# Shaping a minibinder against a Clostridium RNA ligase family protein

The starting design is a 71-residue minibinder that rests two helices against its target, a 2'-5' RNA ligase family protein from Clostridium.

Target sequence: MYAVELFLNEQSDLYVRSIWDELSHEKIDSSLKDIKELCPHIALAVYDNIDIKDFIEEFLVFKSNFKPINTCFDVIGVFPVTGTCFLKPTVTEELLNIHSKFHEQFKAFNEKSTPYYFPGHWNPHCTLAIGLSTEELKGVFNFSLDRFKPLRATLNDVGLVKIDFKDGKCVSSIRID

Starting design: NRKGMTYKEVLEWVKEMKKQYEKAIAAAYKEVEETGSEELEEAADELSMEFFSFQMEMQLELMEIAAKEAQ

Modelled complex:
Amino acid sequence: MYAVELFLNEQSDLYVRSIWDELSHEKIDSSLKDIKELCPHIALAVYDNIDIKDFIEEFLVFKSNFKPINTCFDVIGVFPVTGTCFLKPTVTEELLNIHSKFHEQFKAFNEKSTPYYFPGHWNPHCTLAIGLSTEELKGVFNFSLDRFKPLRATLNDVGLVKIDFKDGKCVSSIRID
Amino acid sequence: NRKGMTYKEVLEWVKEMKKQYEKAIAAAYKEVEETGSEELEEAADELSMEFFSFQMEMQLELMEIAAKEAQ
């Protein structure tokens, strides 16, 4: 499985990682801390079983035109089905435009992608915890409410990651661009 | 087949399917541990990815059902 991800500026990256560290330290959740090489991110798209050589050539063209995007994480949310707690960015025209521009350029790969990330379905988010039961999710959400303040951030890089699964969960997210 | 099911019915079905996936994954890795088979480990890793994909697909489907019920 592969994903195209927007990455945060250093200070915002450290802030999100500090929440991951606090969740682990408090014995609330370590789900993201256990993922090898994971970085705080917003995913633009997820792909399964693509020709990675063809994809990465096209991706490098997209990346060469990428410009940093200012955003704010001002909402805490949950996805109940995946058991996910997340920071939600303000959905600006700039954020929607980079997402739709990506999907227009990569529409030839759509048959290998999940519709969950397509224009019109996309819920941009930066994950704090994933794969939780309902009770675990409530615990993470309560902790996040007490910890959270709005975070101004810059999405200053875009990357291609390879995601591997073991034991019913993600175990690595390694940048390959 | 989920055709004609309500939001609540599909949600309960998804919860049951998640339990079945978890059980199947645990059994698959138990067999990998007992046999040391690389082929069975690849199959178990693929099943782990299928479980993740199933949850994303169901998240979208449940939103669509809820939207229809609100009309």

Every structure and outcome described here comes from computation, with no laboratory measurement behind it.

At one end of the interface, the binder meets a target loop. Binder Ile25 lies against target Asp167 and Gly168, while binder Tyr29 rests on Lys166 and Asp167 and hydrogen bonds to the Asp167 backbone. Binder Glu41 and Asp45 form salt bridges with target Lys166, and binder Ser48 hydrogen bonds to the backbone of target Gly168. In the middle, binder Met49 and Phe52 cover target Met1 and Phe165.

At the other end, binder Gln59 nestles against target Phe79, Val81 and Tyr116, with a hydrogen bond to the tyrosine. Binder Leu60 meets target Pro115, Tyr116 and His121, and binder Lys18 hydrogen bonds to the backbone of target Val81.

Each variant makes one or two swaps in the current lead, the best design so far, and is compared with it. The starting design is the first lead.

## 1. Tyr29Trp and Ser48Val

The swaps Tyr29Trp in the first helix and Ser48Val in the second are together predicted to be deleterious. Trp29 still lies against target Lys166 and Asp167 and also reaches Gly168, but loses the tyrosine's backbone hydrogen bond. Val48 keeps contact with target Phe165 and has no hydroxyl to offer Gly168. Both salt bridges to target Lys166 disappear too. New contacts with target Val46, Val81 and Tyr116 apparently cannot make up for these polar losses, and the variant is set aside.

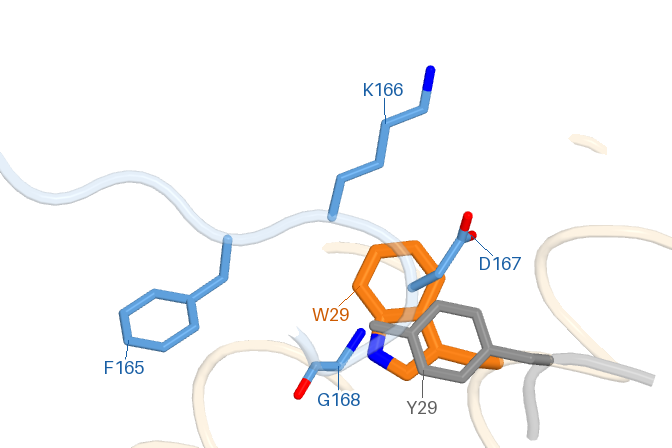
Tyr29Trp beside target Phe165, Lys166, Asp167 and Gly168, with the old side chain in gray, the new one in orange and target residues in blue. The close-ups each come from a single predicted structure, whose polar contacts are dashed; only those that persist from model to model count as bonds in the text.

## 2. Lys18Trp and Gln59Phe

Combining Lys18Trp with Gln59Phe is predicted to be strongly deleterious. The variant has no reliable placement on the target, so its contacts cannot be read. The original residues, one on each helix, flank target Val81 and both make hydrogen bonds. Bulky aromatic replacements may crowd this region or leave polar groups without partners, but either swap could be responsible.

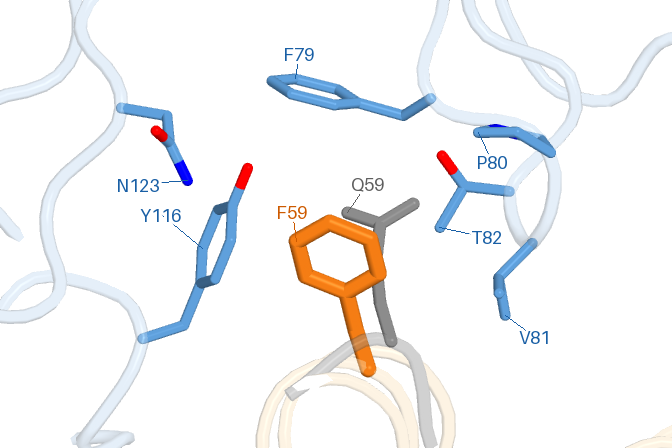
Gln59Phe with target Phe79, Pro80, Val81, Thr82, Tyr116 and Asn123.

## 3. Ser48Glu

Ser48Glu alone has a large deleterious effect in the prediction, and no dependable bound arrangement emerges. In the current lead, the small serine fits against target Phe165 and Gly168 and hydrogen bonds to the glycine backbone. Glutamate is longer and would bring a negative charge near target Asp167. The likely lesson is that this spot has little tolerance for extra size or charge.

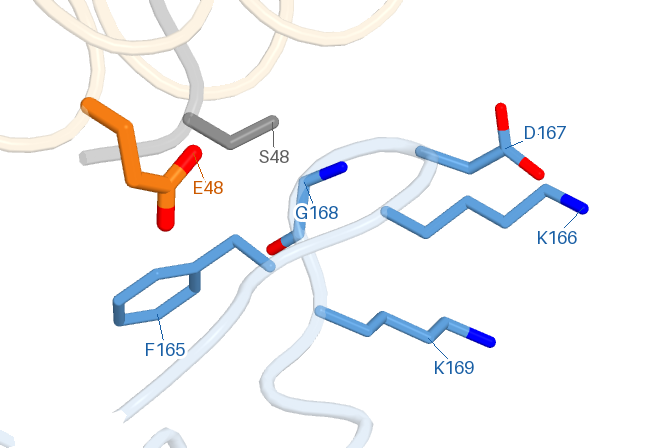
Ser48Glu beside the target segment from Phe165 to Lys169.

## 4. Lys18Ile and Met58Ile

A variant carrying Lys18Ile and Met58Ile is predicted to be severely deleterious. Here too, its position on the target is uncertain. Isoleucine cannot reproduce the side-chain hydrogen bond from binder Lys18 to the backbone of target Val81, whereas binder Met58 only grazes that valine. Losing the bond is a plausible cause, although a branched side chain at 58 could also disturb the second helix.

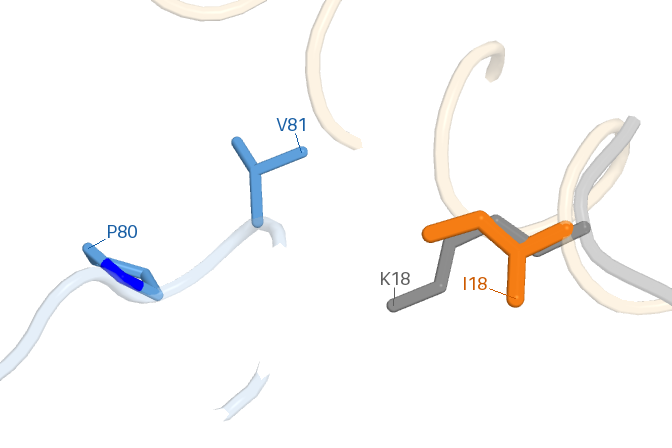
Lys18Ile near target Pro80 and Val81.

## 5. Gln59Glu

The single swap Gln59Glu is predicted to be beneficial. Glutamate has nearly the shape of glutamine and keeps the contacts with target Phe79, Val81 and Tyr116. It trades the hydrogen bond to Tyr116 for bonds to the backbone of target Val81 and Thr82 and to the Thr82 side chain. Binder Met56 also settles against target Tyr116.

A carboxylate accepts hydrogen bonds through both oxygens, which probably suits a loop offering backbone NH groups and a threonine hydroxyl. This variant becomes the current lead.

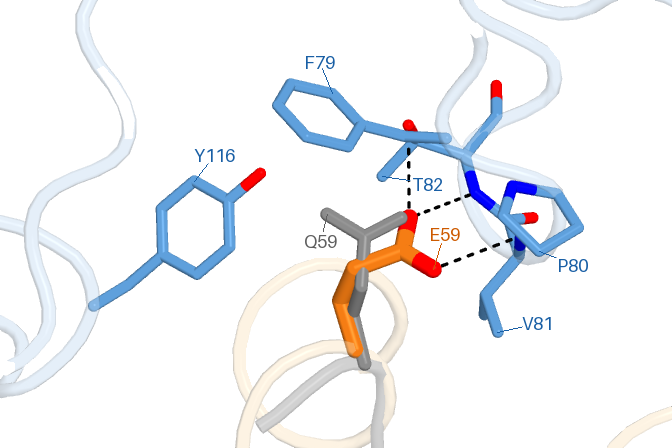
Gln59Glu among target Phe79, Pro80, Val81, Thr82 and Tyr116.

## 6. Asp45Tyr and Glu59Gln

Pairing Asp45Tyr with Glu59Gln is predicted to be deleterious by a wide margin. Gln59 returns to its hydrogen bond with target Tyr116 and gives up those to Val81 and Thr82. Tyr45 touches target Phe165 but cannot form a salt bridge with Lys166. The bridge from binder Glu41 and the backbone hydrogen bond from binder Tyr29 also vanish. Reversing the previous gain presumably explains part of the drop, and loosening the other end of the interface may add to it. The lead keeps Asp45 and Glu59.

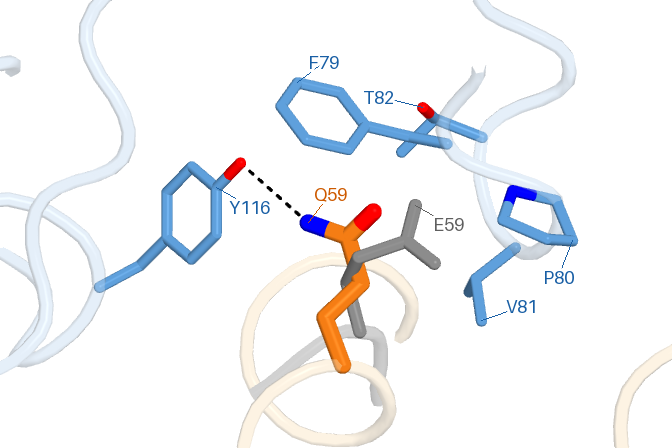
Glu59Gln with target Phe79, Pro80, Val81, Thr82 and Tyr116.

## 7. Glu22Trp and Leu60Met

Glu22Trp and Leu60Met, made together, are predicted to be beneficial. In the first helix, Glu22 has no lasting contact with the target, while Trp22 reaches target Gly168. Glycine leaves its backbone exposed, offering a surface on which a broad ring can rest. In the second helix, the flexible Met60 meets the same target residues as leucine: Pro115, Tyr116 and His121. The added tryptophan contact is the more visible change, but neither swap is tested alone. Both enter the current lead.

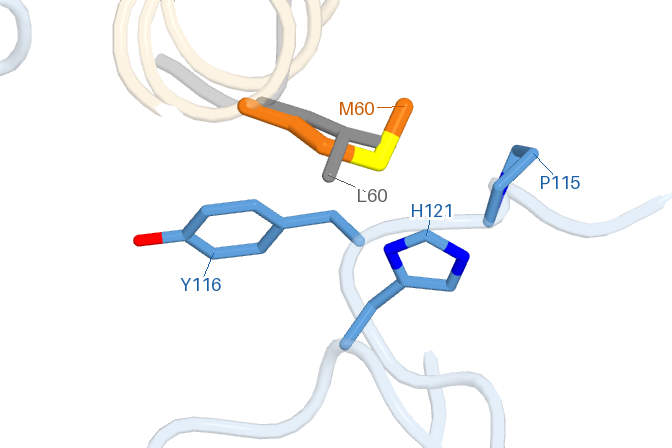
Leu60Met against target Pro115, Tyr116 and His121.

## 8. Gln55Tyr and Leu62Phe

For Gln55Tyr with Leu62Phe, both in the second helix, the predicted effect is strongly deleterious. Tyr55 touches target Thr82, as the glutamine does. Phe62 lies against target Pro80 and Val81, where leucine only brushes the valine. Binder Val14 also gains contact with target Val81, while binder Ser48 loses contact with target Phe165. These changes do not explain so large a drop, but they show that extra contacts need not improve a design.

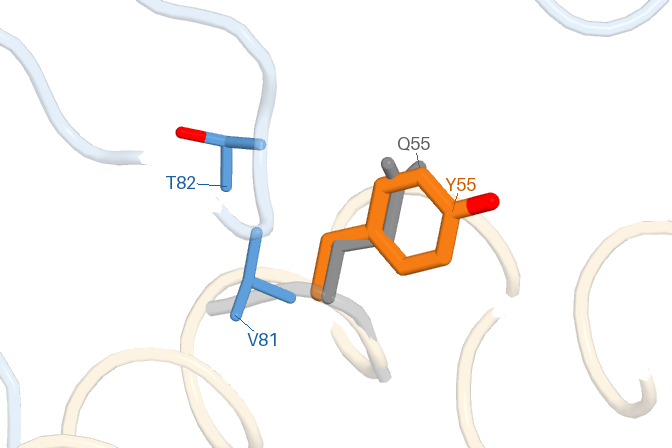
Gln55Tyr next to target Val81 and Thr82.

## 9. Glu59Lys

The charge reversal Glu59Lys is predicted to be highly deleterious. Lysine still fits against target Phe79, Val81, Thr82 and Tyr116, but all of the glutamate's hydrogen bonds are gone. Binder Phe52 also loses contact with target Ile130, and binder Gln55 with target Thr82. Because lysine's ammonium group donates hydrogen bonds and cannot accept them, this result suggests that the site needs an acceptor as well as a side chain that fills it.

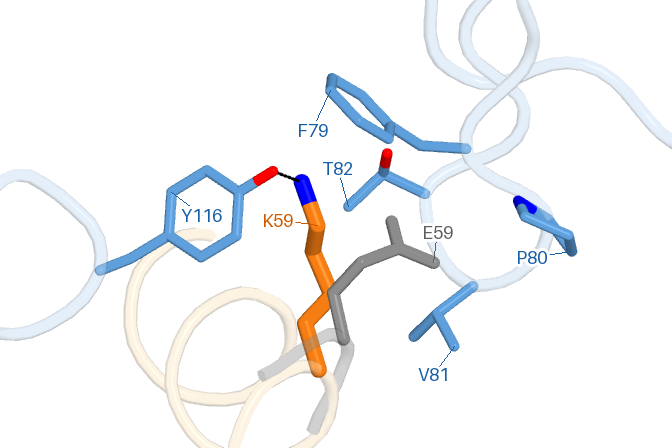
Glu59Lys among target Phe79, Pro80, Val81, Thr82 and Tyr116.

## 10. Glu41Asp and Met49Ile

Two conservative swaps in the second helix, Glu41Asp and Met49Ile, are jointly predicted to be deleterious. Asp41 preserves the salt bridge to target Lys166. Ile49 keeps target Phe165 but no longer reaches Met1 or Asp48, and binder Ser48 slips off Phe165. Methionine's long, unbranched chain seems better able to span this surface, although a cost from shortening the acid at 41 cannot be excluded.

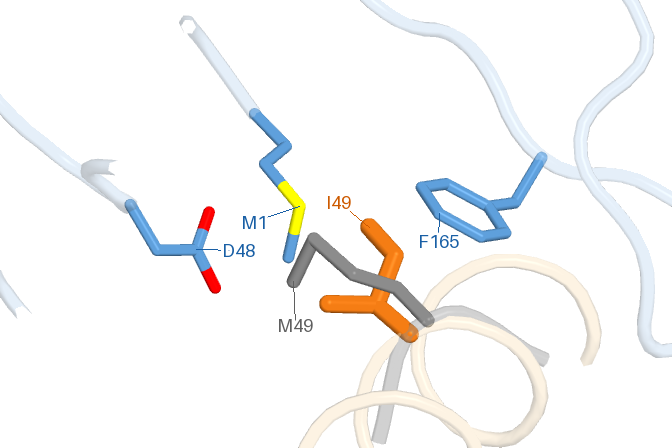
Met49Ile with target Met1, Asp48 and Phe165.

## 11. Lys18Ile and Glu59Arg

Lys18Ile combined with Glu59Arg is predicted to be sharply deleterious. No trustworthy complex is obtained. The swaps remove both side chains that hydrogen bond to the backbone of target Val81. Arginine, like lysine, puts a positive donor where an acceptor appears to be favored, but Lys18Ile also appears in another poorly placed variant, so the blame cannot be divided.

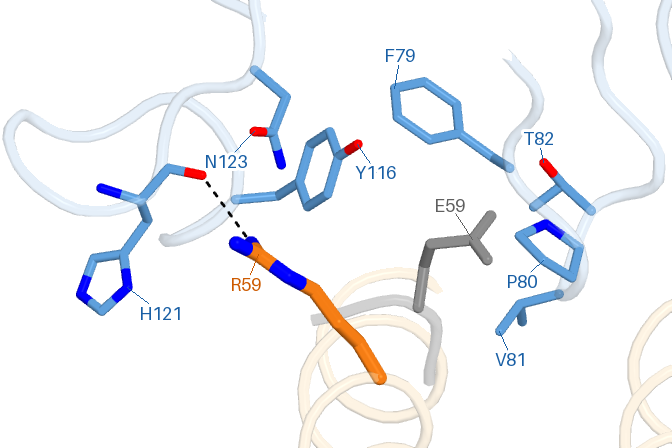
Glu59Arg with target Phe79, Val81, Thr82, Tyr116, His121 and neighboring residues.

## 12. Ser53Ile and Met56Leu

The variant with Ser53Ile and Met56Leu is predicted to be beneficial. Ser53 only skims target Met1, and Ile53 makes similarly light contact with Met1 and Val46. One helical turn away, Leu56 takes over the methionine's place against target Tyr116 and Tyr117. Binder Glu57 now touches and hydrogen bonds to target Thr114, while binder Phe52 loses contact with target Ile130.

The two nonpolar side chains may seat the second helix a little differently, allowing the new bond to form. Their separate contributions are unknown, and both are carried into the current lead.

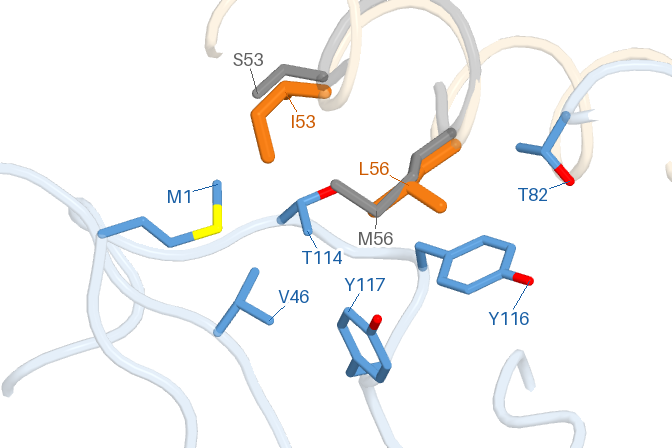
Met56Leu and Ser53Ile with target Met1, Val46, Thr82, Thr114, Tyr116 and Tyr117.

## 13. Lys18Leu and Tyr29Thr

Changing the first helix by Lys18Leu and Tyr29Thr is predicted to be deleterious. Leu18 makes only glancing contact with target Val81, without the lysine's hydrogen bond. Thr29 hydrogen bonds to target Asp167 but lacks the ring that covers Lys166 and Asp167. Binder Val14 gains contact with target Val81, and binder Ser48 bonds to the Asp167 backbone, evidently without compensating. The variant does still have a defined position on the target, so Lys18 is not indispensable for that.

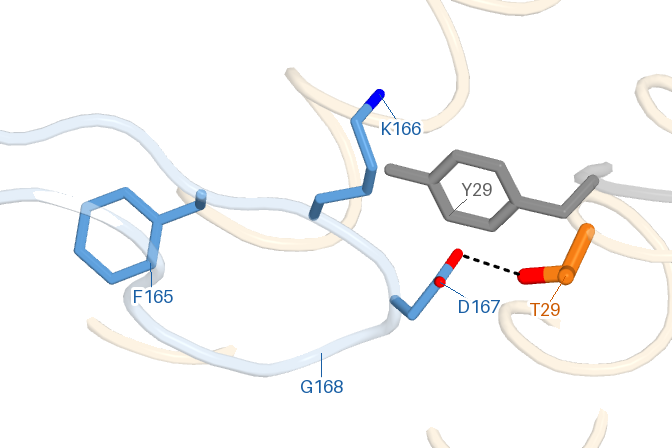
Tyr29Thr beside target Phe165, Lys166, Asp167 and Gly168.

## 14. Tyr29Phe and Glu46Tyr

The prediction for Tyr29Phe together with Glu46Tyr is deleterious. Phe29 retains the contacts with target Lys166 and Asp167 but, lacking a hydroxyl, loses the bond to the Asp167 backbone. In the second helix, Tyr46 hydrogen bonds to target Asp48, where Glu46 has no stable contact. The backbone bond may be worth more than this new one, though the paired swaps leave that unproven.

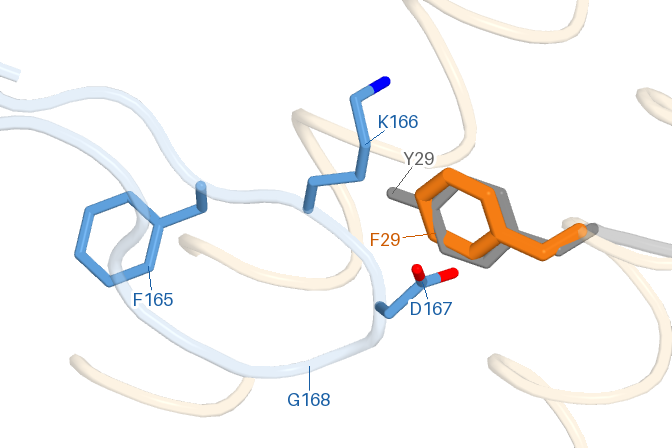
Tyr29Phe against the target segment from Phe165 to Gly168.

## 15. Tyr29Val and Leu62Ile

Tyr29Val and Leu62Ile make a variant that is predicted to be deleterious. The short Val29 touches only target Asp167, giving up both the Lys166 contact and the backbone hydrogen bond. Ile62 sits more firmly against target Val81 than leucine does. Taken with the tryptophan, threonine and phenylalanine variants, this suggests that position 29 benefits from having both a ring and a hydroxyl, although each was tested with a second swap.

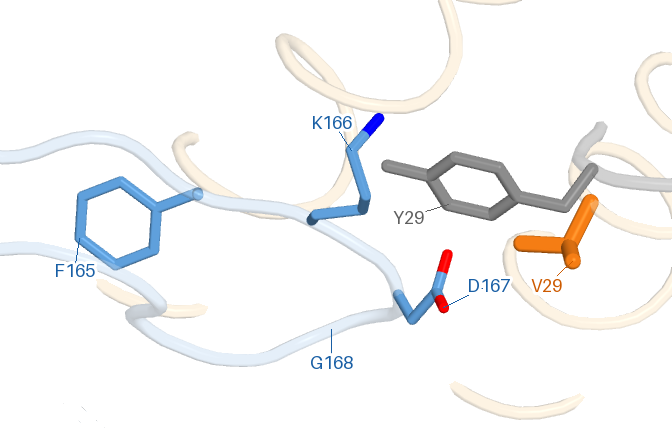
Tyr29Val near target Phe165, Lys166, Asp167 and Gly168.

## 16. Glu41Ala and Glu59Pro

Glu41Ala with Glu59Pro is predicted to have a large deleterious effect. Ala41 loses its hold on target Lys166, and the salt bridge from binder Asp45 goes too. Pro59 makes only faint contact with target Val81 and Tyr116 and none of the glutamate's hydrogen bonds. Binder Met49 leaves target Asp48, and binder Leu56 leaves target Tyr116. Proline tends to disrupt helices, which may compound the loss of polar anchors at both ends. The current lead stands.

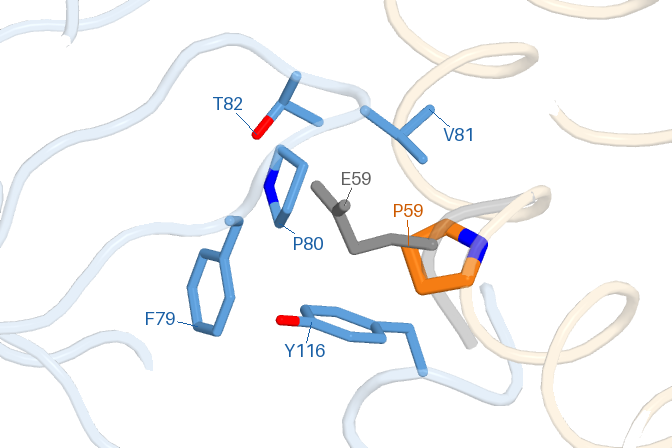
Glu59Pro with target Phe79, Pro80, Val81, Thr82 and Tyr116.

## The resulting design

The best design overall is variant 12, which carries Glu22Trp, Ser53Ile, Met56Leu, Gln59Glu and Leu60Met. It is predicted to be far better than the starting design, and its interface is modelled with confidence.

Final design: NRKGMTYKEVLEWVKEMKKQYWKAIAAAYKEVEETGSEELEEAADELSMEFFIFQLEMEMELMEIAAKEAQ

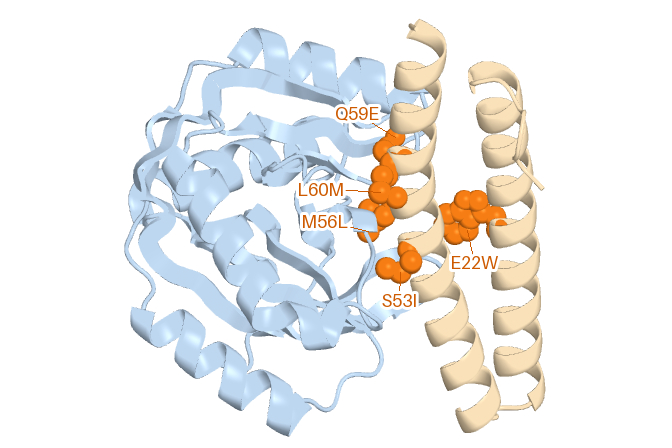
The whole final complex, with the target in pale blue, the binder in pale orange and the side chains that differ from the start as orange spheres.

## What this target wants from a binder

The predictions favor polar anchors at both ends of a largely nonpolar surface. The clearest preference is for glutamate at binder position 59, accepting hydrogen bonds from target Val81 and Thr82, with binder Lys18 bonding to the same loop. At the other end, they favor acids at binder positions 41 and 45 facing target Lys166, a small serine at 48 beside target Gly168, and tyrosine at 29 to cover the loop and bond to the target Asp167 backbone.

Between these anchors, the favored design lays binder Met49 and Phe52 over target Met1 and Phe165, and binder Leu56 and Met60 around target Tyr116. Binder Trp22 rests on target Gly168, Ile53 adds light nonpolar contact, and Glu57 and Glu64 hydrogen bond to target Thr114 and His121, respectively. Support for most of these choices comes from paired swaps or modelled contacts alone.

The predictions weigh most directly against lysine at binder position 59 and glutamate at 48. Less directly, they discourage arginine or proline at 59, isoleucine at 49, added aromatic bulk around target Val81 and Thr82, and trading a hydrogen bond to the target backbone for more nonpolar contact.